A tyrosine on a β-strand of the Gnk2-homologous domain of Arabidopsis thaliana cysteine-rich repeat secretory protein 55 marked this site, offering both a ring to lean against and a hydroxyl to hydrogen-bond. The starting 90-residue minibinder laid its first helix across that tyrosine and paired its C-terminal strand with a nearby target strand. All structures and outcomes here came from computer prediction, and none was confirmed by experiment.

Target: TGAGLIYFNVANVTEIDPKKFDNELGALFDKIRSEAVLPKNKGLGKGKTKLTPFVTLNGLVQCTRDLSELDCAQCFATAVGSFMTTCHNKKGCRVLYSSCYVRYEFYPF

Starting binder: QKSGYGLSAFLYDIVVDLENGPDFDIESLSPEDKKIYKSAVDIIKNNPDYYEETYKLLSKYPPKELYKALIDLAKELEKIDPNYKFIIIQ

Folding the sequences together gives this model.
């Protein structure tokens, strides 16, 4: 239960159904956080997925390199939880904890 | 064990946004925050592997000072970014 920071886009998603957005966001972050914990990736995972032919969701996760694979995964799970609360149905969100960071946007970064 | 190493992507994101946005009041930053910011700008502009170099920069500072600097920079970004809102969570 550490202090964290959320920096989020006030604009709501209008381009797709909210349930579909929730599912696509979850799937993207399941993939990139599993990649981030692989040793070769040094705690960093990036990826993207098309939500529609014209809209791409871009994502990033990073945890500190001193964390075990398990601690990194747990930090990501906590941080991604904010996507369903404070950031729910928002077009962008950045969540920072002391040991990890997660971000999504509708534009490349 | 309490390291700021993994915060390099956040520092990068904030610095890029501040550099590409309207001018912010860099003089309102503490001397230490300014040093971190200017070092990050230099790294990002001059290095193709900026995540690794930013990681190395962050390893030079105590985690408490890094977290403070990142919060201060995020507050500066909020002042110039009408589409985003900053919240601290417990």
């Amino acid at each position: 239960t550490g202090a964290g920071l959320i920096y989020f886009n006030v604009a709501n998603v209008t381009e797709i159904d909210p349930k579909k957005f929730d599912n696509e966001l979850g799937a993207l972050f399941d993939k990139i956080r599993s990649e981030a914990v692989l040793p070769k990736n040094k705690g960093l995972g990036k990826g993207k997925t098309k939500l529609t032919p014209f809209v791409t969701l871009n994502g990033l996760v990073q945890c500190t390199r001193d964390l075990s694979e398990l601690d990194c995964a747990q930090c990501f799970a906590t941080a991604v939880g904010s996507f369903m609360t404070t950031c729910h149905n928002k077009k962008g969100c950045r969540v920072l904890y002391s040991s990890c960071y997660v971000r999504y946007e509708f534009y490349p970064f | 064990q309490k390291s700021g190493y993994g915060l390099s992507a956040f520092l990068y994101d904030i610095v890029v946004d501040l550099e590409n946005g309207p001018d912010f009041d860099i003089e309102s930053l503490s001397p230490e925050d300014k040093k971190i910011y200017k070092s990050a700008v230099d790294i990002i502009k001059n290095n193709p592997d900026y995540y690794e170099e930013t990681y190395k920069l962050l390893s030079k500072y105590p985690p408490k000072e890094l977290y403070k600097a990142l919060i201060d920079l995020a507050k500066e970004l909020e002042k110039i970014d009408p589409n985003y809102k900053f919240i601290i969570i417990q």

Each step made swaps in the binder, always starting from the incumbent, the best design so far.

## Step 1: Position 10

Phe10→Met replaced a first-helix ring lying against the target's Leu5, Leu96 and Tyr101. For this variant, predicted affinity improved, and it became the incumbent. Methionine kept those partners, while the binder's Ile14 reached target Tyr7 and its Tyr67 and Leu70 reached target Leu5. The flexible chain probably let its neighbours settle closer.

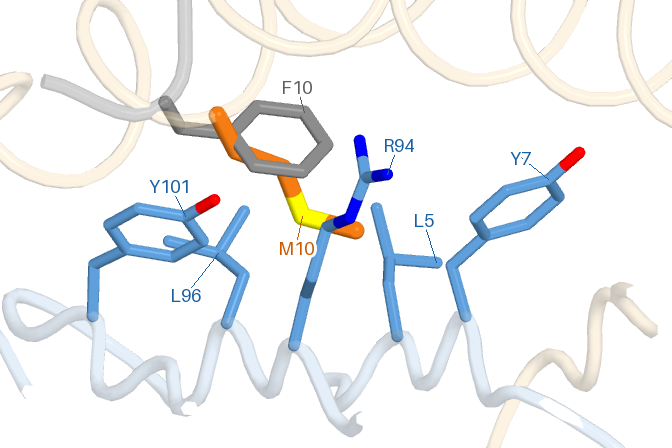
Phe10→Met near target Leu5, Leu96 and Tyr101, with the old side chain gray, the new one orange and target residues blue. Each close-up shows one of several predicted models, with close polar atoms joined by dashes; some don't hold up in repeat predictions, and the text doesn't count them.

## Step 2: Positions 7, 38 and 88

Leu7→His, Lys38→Leu and Ile88→Val came together. Leu7 had grazed target Leu96, Lys38 had no lasting partner, and Ile88 rested on target Leu5. The swaps rendered the binder far less potent in the prediction. Histidine met Leu96 and valine kept Leu5, but the binder's Ile14 lost target Tyr7. These modest shifts hardly explained the drop.

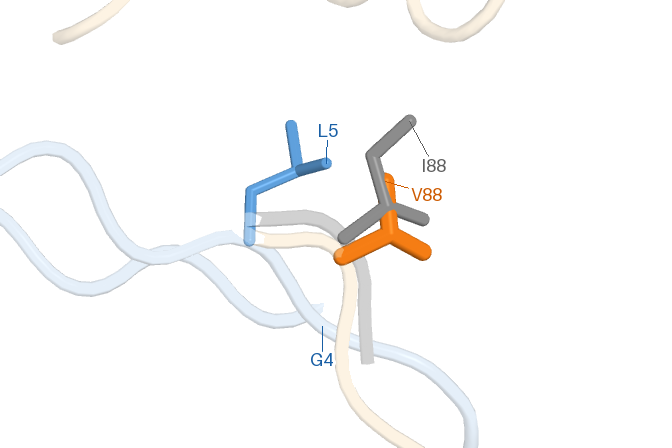
Ile88→Val beside target Gly4 and Leu5.

## Step 3: Positions 51, 52 and 85

Tyr51→Asp, Glu52→Lys and Lys85→Arg altered residues that had, respectively, covered the target's Leu44 and Leu60, salt-bridged its Arg65 and paired backbones with its Phe8. With these installed, the binder was predicted to be inferior. Arg85 preserved the pairing, Asp51 found no partner, and Lys52 lay against Leu44. Reversing a charge near Arg65 may have contributed.

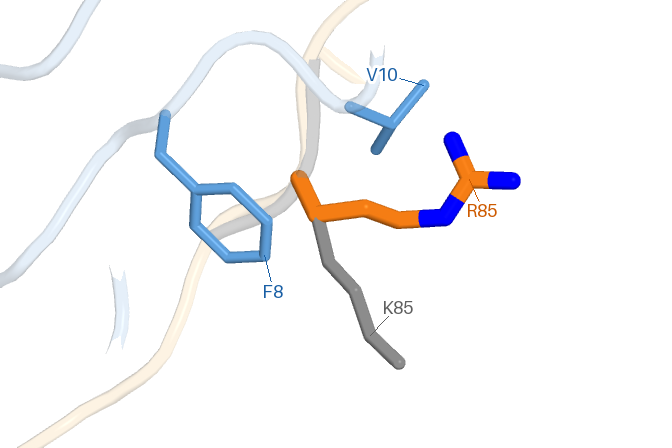
Lys85→Arg beside target Phe8 and Val10.

## Step 4: Positions 13, 50 and 71

Asp13→Gly came with Tyr50→Phe and Ile71→Thr. Asp13 had hydrogen-bonded to target Tyr101 and salt-bridged Arg103, Ile71 touched target Leu5, and Tyr50 lacked a regular partner. Computed affinity declined steeply. None of the new residues held the target, so polar anchoring and hydrophobic cover probably suffered together. Glycine also tends to weaken helices.

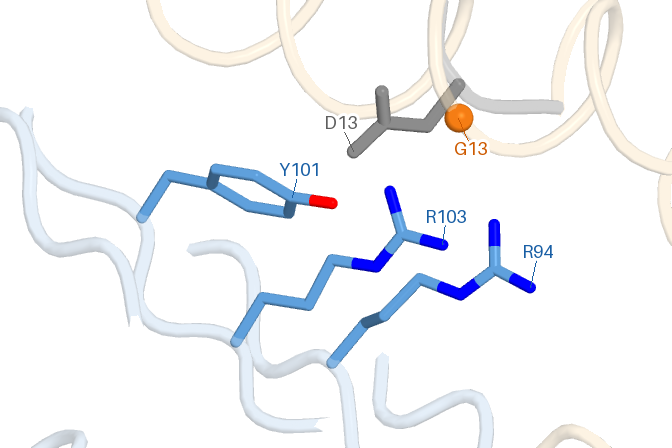
Asp13→Gly near target Arg94, Tyr101 and Arg103.

## Step 5: Positions 17, 51 and 90

Asp17→Asn, Tyr51→Phe and Gln90→Glu changed a salt bridge to target Arg94, the ring over target Leu44 and Leu60, and a tail skimming target Gly2 and Ala3. They left the modelled binder much less potent. Asn17 kept only a hydrogen bond, Phe51 moved to target Thr64, and Glu90 remained peripheral. The binder's Ala9 and Met10 lost target Tyr101, suggesting the helix had shifted.

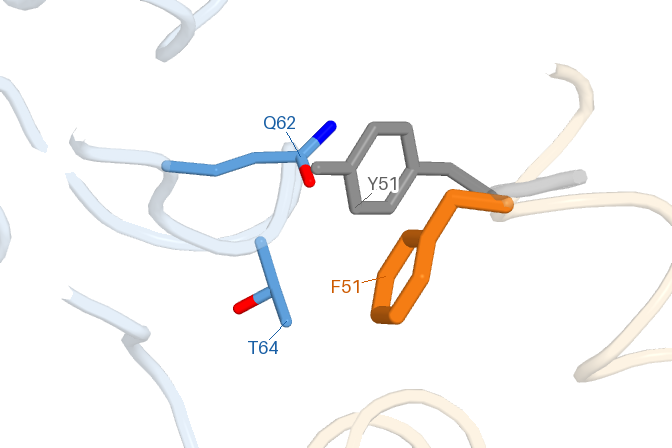
Tyr51→Phe near target Gln62 and Thr64, with the old binder laid onto the new pose.

## Step 6: Position 88

Ile88→Leu alone changed a strand residue resting on target Leu5. The result was expected to be a greatly inferior binder. Leucine only brushed the target's Gly4 and Leu5, and the binder's Ile14 and Tyr67 lost their holds on target Tyr7 and Leu5. Isoleucine's β-branched shape, well suited to strands, probably supported the surrounding packing.

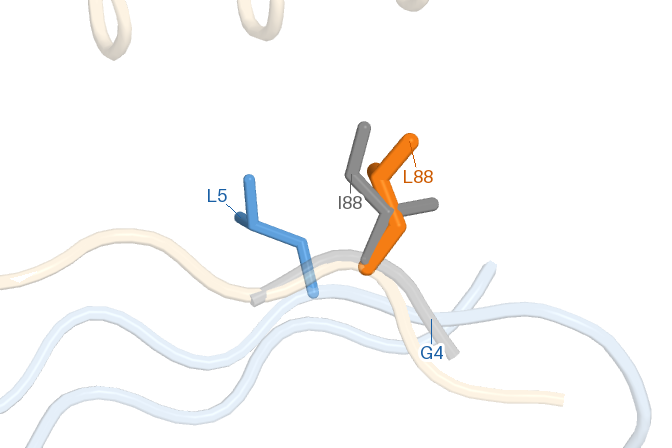
Ile88→Leu beside target Gly4 and Leu5.

## Step 7: Positions 13 and 71

Asp13→Glu lengthened the acid holding target Tyr101 and Arg103, and Ile71→Leu reshaped a contact with target Leu5. For this pair, predicted affinity fell sharply. Glutamate kept its partners and added a salt bridge to Arg94, but Leu71 scarcely reached Leu5 and other hydrophobic contacts lapsed. The extra charge pair apparently could not offset looser packing.

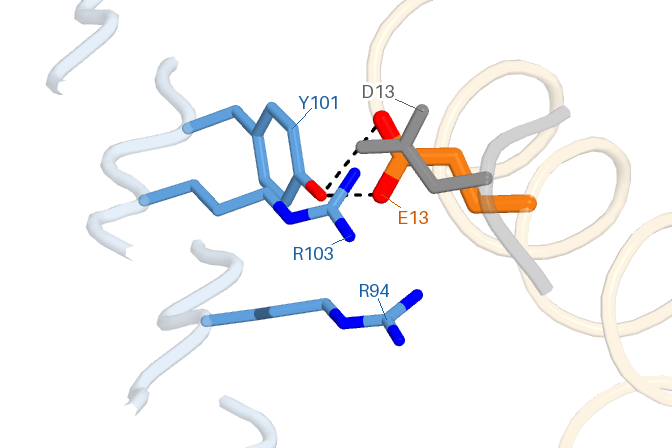
Asp13→Glu among target Arg94, Tyr101 and Arg103.

## Step 8: Positions 5, 67 and 70

Tyr5→Phe removed a hydroxyl from a residue hydrogen-bonded to target Arg65, while Tyr67→Pro and Leu70→Val changed fourth-helix contacts with target Leu5. Together they made the binder far less potent in the model. Phe5 lay against the target's Gln62 and Thr64 without that bond, Pro67 lost touch, and Val70 hardly reached Leu5. Proline may also have distorted the helix.

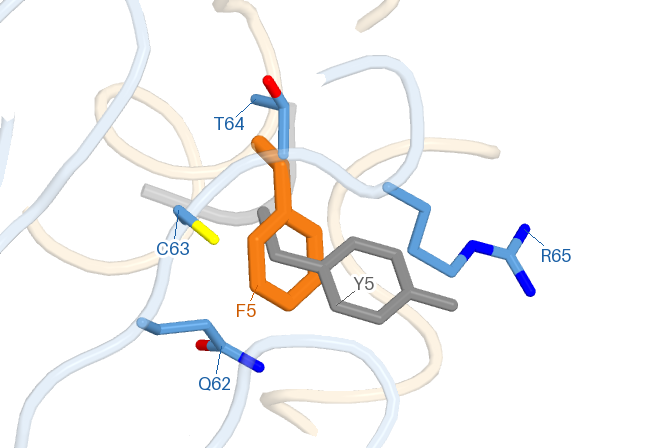
Tyr5→Phe near target Gln62, Thr64 and Arg65.

## Step 9: Position 51

Tyr51→Asn took away the ring covering target Leu44 and Leu60. With it installed, the binder was predicted to be about equivalent, and the incumbent stayed. Asparagine made no lasting contact, though the binder's Tyr55 gained target Gln62. The ring seemed dispensable, so its loss alone probably did not explain steps 3 and 5.

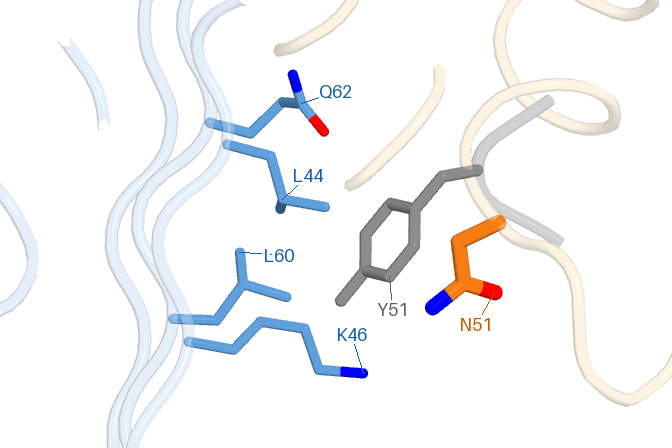
Tyr51→Asn near target Leu44, Leu60 and Gln62.

## Step 10: Positions 10, 32 and 67

Met10→Phe was combined with Glu32→Lys and Tyr67→His. Met10 had touched the target's Leu5, Leu96 and Tyr101, Tyr67 touched Leu5, and Glu32 had no stable contact. Modelled affinity dropped heavily. Phenylalanine kept methionine's partners, but the binder's His67 and Ile71 were out of contact with Leu5. Reversing step 1 probably cost something, and polar histidine may have compounded it.

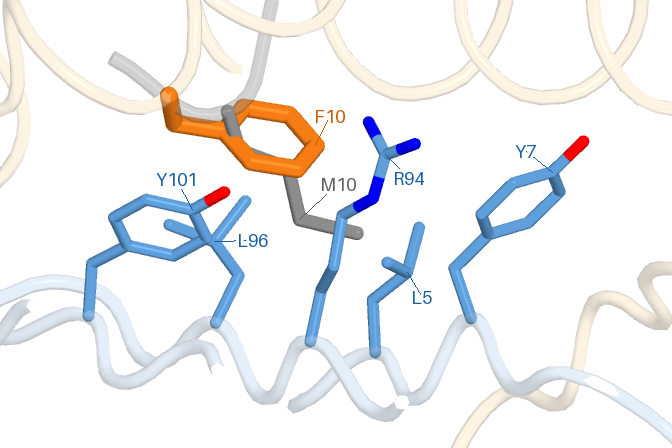
Met10→Phe near target Leu5, Leu96 and Tyr101.

## Step 11: Position 70

Leu70→Lys put a charge where the binder had touched target Leu5. It rendered the binder much less potent, by prediction. Lysine only skimmed the target's Leu5 and Leu96, and the binder's Met10 and Ile14 lost target Tyr101 and Tyr7. A charged group probably fitted poorly in this hydrophobic cluster.

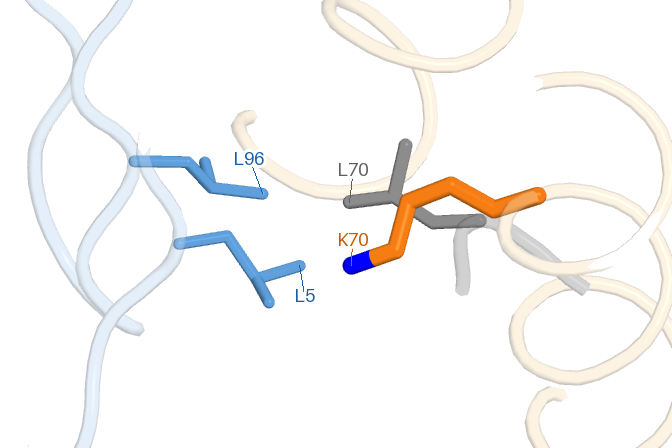
Leu70→Lys near target Leu5 and Leu96.

## Step 12: Positions 5 and 67

Tyr5→Asp and Tyr67→Phe replaced rings that had met, respectively, the target's Gln62 and Arg65 and its Leu5. With both installed, the binder was predicted to be superior and became the incumbent. Asp5 salt-bridged Arg65 and hydrogen-bonded to its backbone, while Phe67 touched both Leu5 and Leu96. Each seemed chemically apt, though neither was tested alone.

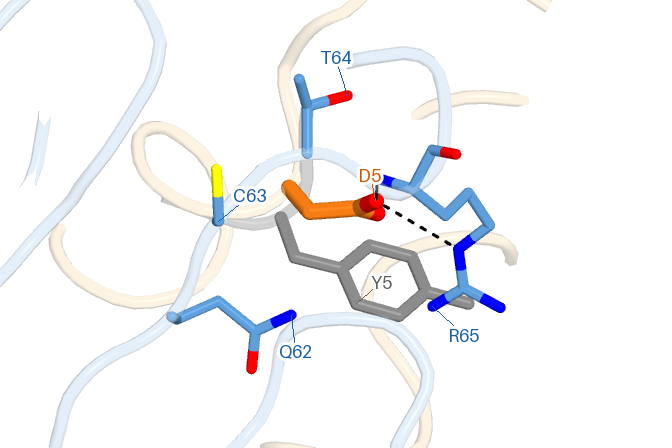
Tyr5→Asp near target Gln62, Thr64 and Arg65.

## Step 13: Positions 6 and 77

Gly6→Gln and Leu77→Arg changed a glycine grazing the target's Gln62, Leu96 and Tyr101 and a leucine against its Tyr7. Computed affinity declined. Gln6 reached target Leu96, Ser99 and Cys100, and Arg77 kept Tyr7, but the binder's Asp5 lost its bonds to Arg65. Glutamine's bulk may have displaced that neighbour.

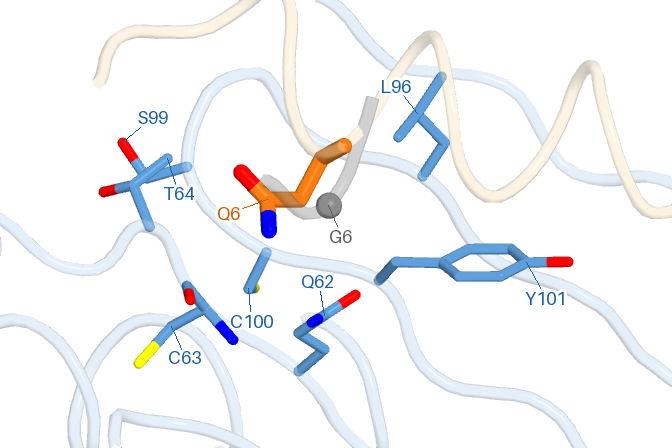
Gly6→Gln near target Leu96, Ser99 and Cys100.

## Step 14: Position 6

Gly6→Ala added just a methyl to that lightly touching glycine. It left the binder neither more nor less potent in the prediction and was not kept. Alanine nestled against the target's Cys100 and Tyr101, so there appeared to be room for a small group, with little reward.

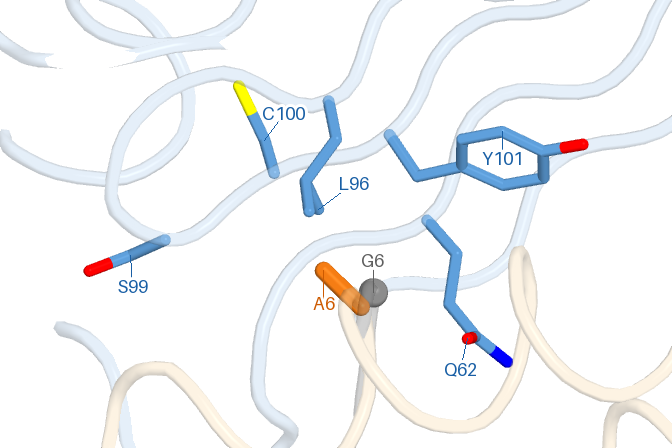
Gly6→Ala beside target Cys100 and Tyr101.

## Step 15: Positions 70, 85 and 87

Leu70→Phe altered a contact with target Leu5, while Lys85→Met and Ile87→Leu changed residues paired with the backbones of target Phe8 and Ile6. The model gave a far inferior binder. Strand pairing survived, but Phe70 met target Leu96 instead, and the binder's Ile71 also lost Leu5. The larger ring may have disturbed the cluster.

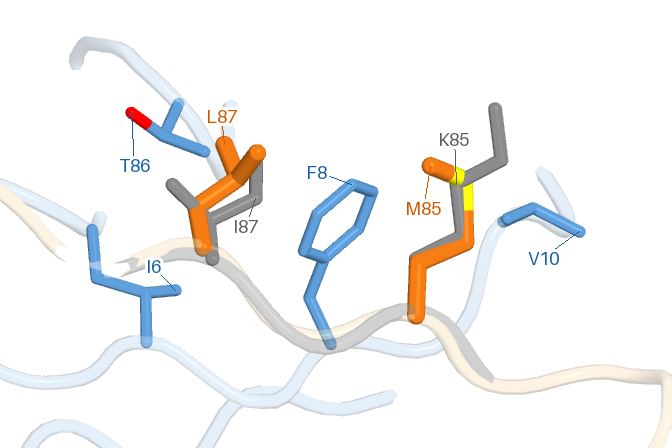
Ile87→Leu and Lys85→Met alongside target Ile6, Phe8 and Val10.

## Step 16: Positions 6, 84 and 86

Gly6→Ala returned with Tyr84→Lys and Phe86→Ala. Gly6 had made only glancing contact, Tyr84 had spanned target Tyr7 to Asn9 and hydrogen-bonded to Glu105, and Phe86 had covered target Leu5 and Tyr7. Predicted affinity improved, giving a new incumbent.

Ala6 again met the target's Cys100 and Tyr101. Lys84 kept Tyr7 and Asn9, despite lying near the like-charged Arg94, and Ala86 kept Tyr7. The binder's Met10 gained Arg94, and its Phe67 exchanged Leu5 for Gly4. Since Ala6 alone had been neutral, removing the strand's rings perhaps eased crowding.

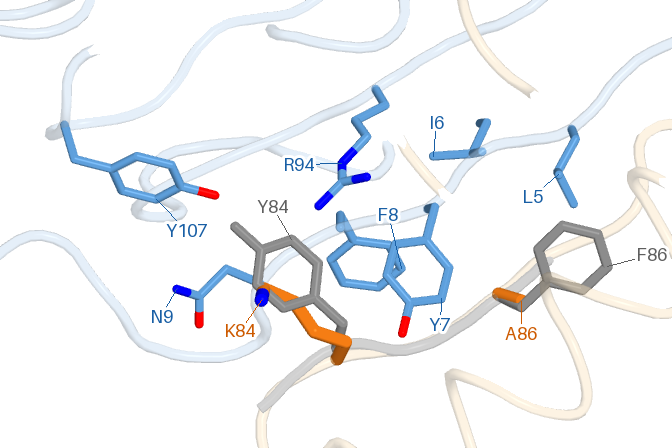
Tyr84→Lys and Phe86→Ala near target Leu5, Tyr7, Asn9 and Arg94.

## Step 17: Positions 7, 55 and 56

Leu7→His, Tyr55→Leu and Lys56→Ser replaced slight contacts with target Leu96 and Arg65 and an unengaged lysine. They made the binder less potent in the calculation. His7 touched the target's Leu96 and Ser98, and Leu55 brushed Gln62. The binder's Ile14 lost target Tyr7, and its Tyr51 lost Gln62 and Phe109, hinting at a slight repositioning.

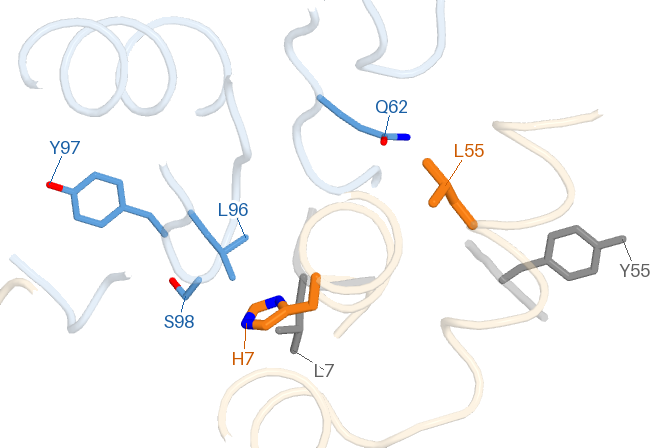
Leu7→His and Tyr55→Leu near target Gln62, Leu96 and Ser98.

## Step 18: Positions 84, 85 and 89

Lys84→Phe, Lys85→Phe and Ile89→Val changed residues lying, respectively, against the target's Tyr7 and Asn9, its Phe8, and its Gly4 to Ile6. With these installed, the binder was expected to be much inferior. Backbone pairing held and both rings touched Phe8, but Val89 lost Leu5 and Ile6. Shortening that residue or crowding the strand could have been responsible.

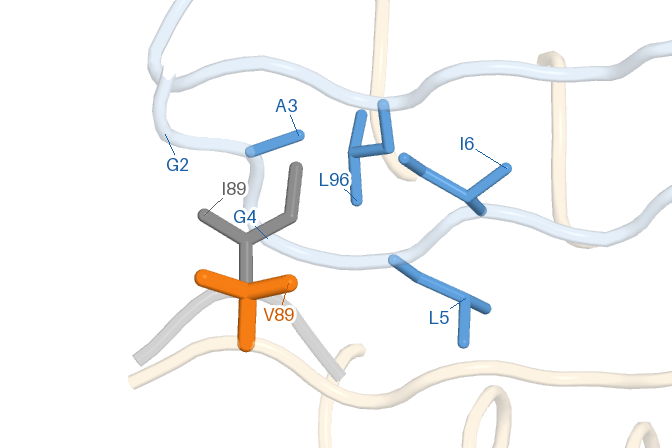
Ile89→Val near target Gly4, Leu5 and Ile6.

## Step 19: Positions 7 and 63

Leu7→His was paired with Pro63→Lys. The leucine had grazed target Leu96, and the proline had no persistent partner. Predicted affinity declined. His7 met target Ser98 and Lys63 salt-bridged target Asp66, but the binder's Asp5 lost its bridge to Arg65, and its Met10 and Ile14 lost Arg94 and Tyr7. Those losses probably outweighed the new bridge.

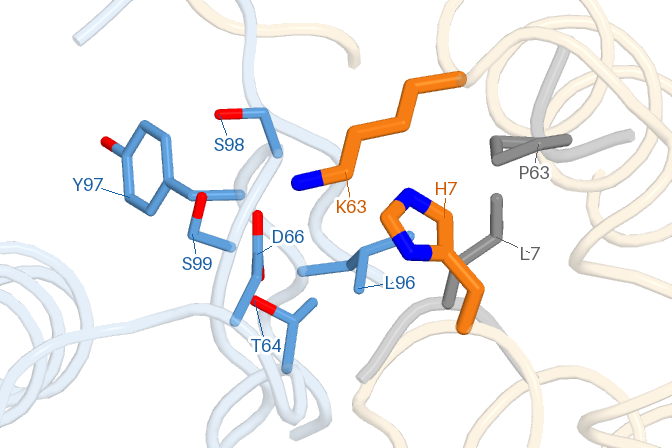
Leu7→His and Pro63→Lys near target Asp66, Leu96 and Ser98.

## The final design

The best design came from step 16 and carried Tyr5→Asp, Gly6→Ala, Phe10→Met, Tyr67→Phe, Tyr84→Lys and Phe86→Ala. It was predicted to bind far better than the start, with a confidently modelled interface.

Final binder: QKSGDALSAMLYDIVVDLENGPDFDIESLSPEDKKIYKSAVDIIKNNPDYYEETYKLLSKYPPKELFKALIDLAKELEKIDPNKKAIIIQ

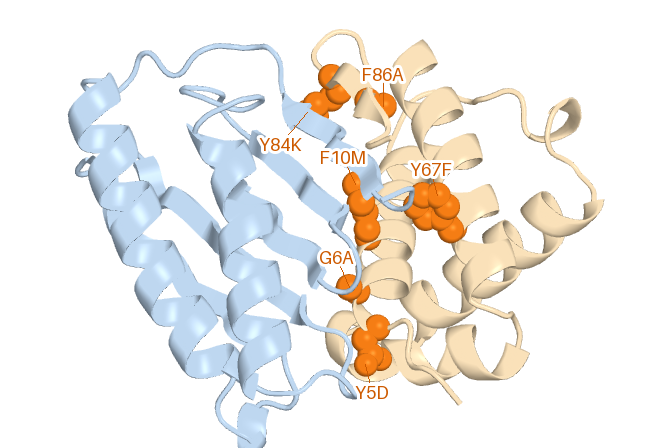
The final complex, target pale blue and binder pale orange, with side chains that differ from the start as orange spheres.

## What the target wanted

The predictions favored closely fitted hydrophobic cover for the target's Leu5, Tyr7 and Leu96, supplied by the binder's Met10, Ile14, Phe67, Leu70 and Ile71. Single swaps supported methionine over phenylalanine at 10, leucine over lysine at 70 and isoleucine over leucine at 88.

Around that core, the favored design placed binder Asp5 against target Arg65, Asp13 against Tyr101 and Arg103, and Asp17 against Arg94. Its backbone from Asn83 to Ile89 paired with target Gly4 to Val10, and needed no ring at 84 or 86. Binder position 6 accepted glycine or alanine, and 51 tolerated asparagine.

The predictions argued against charge in the hydrophobic cluster and against assuming that leucine could replace isoleucine. Histidine at binder position 7 accompanied a loss each time, though it was never tried alone, and new salt bridges did not rescue designs whose existing contacts had loosened.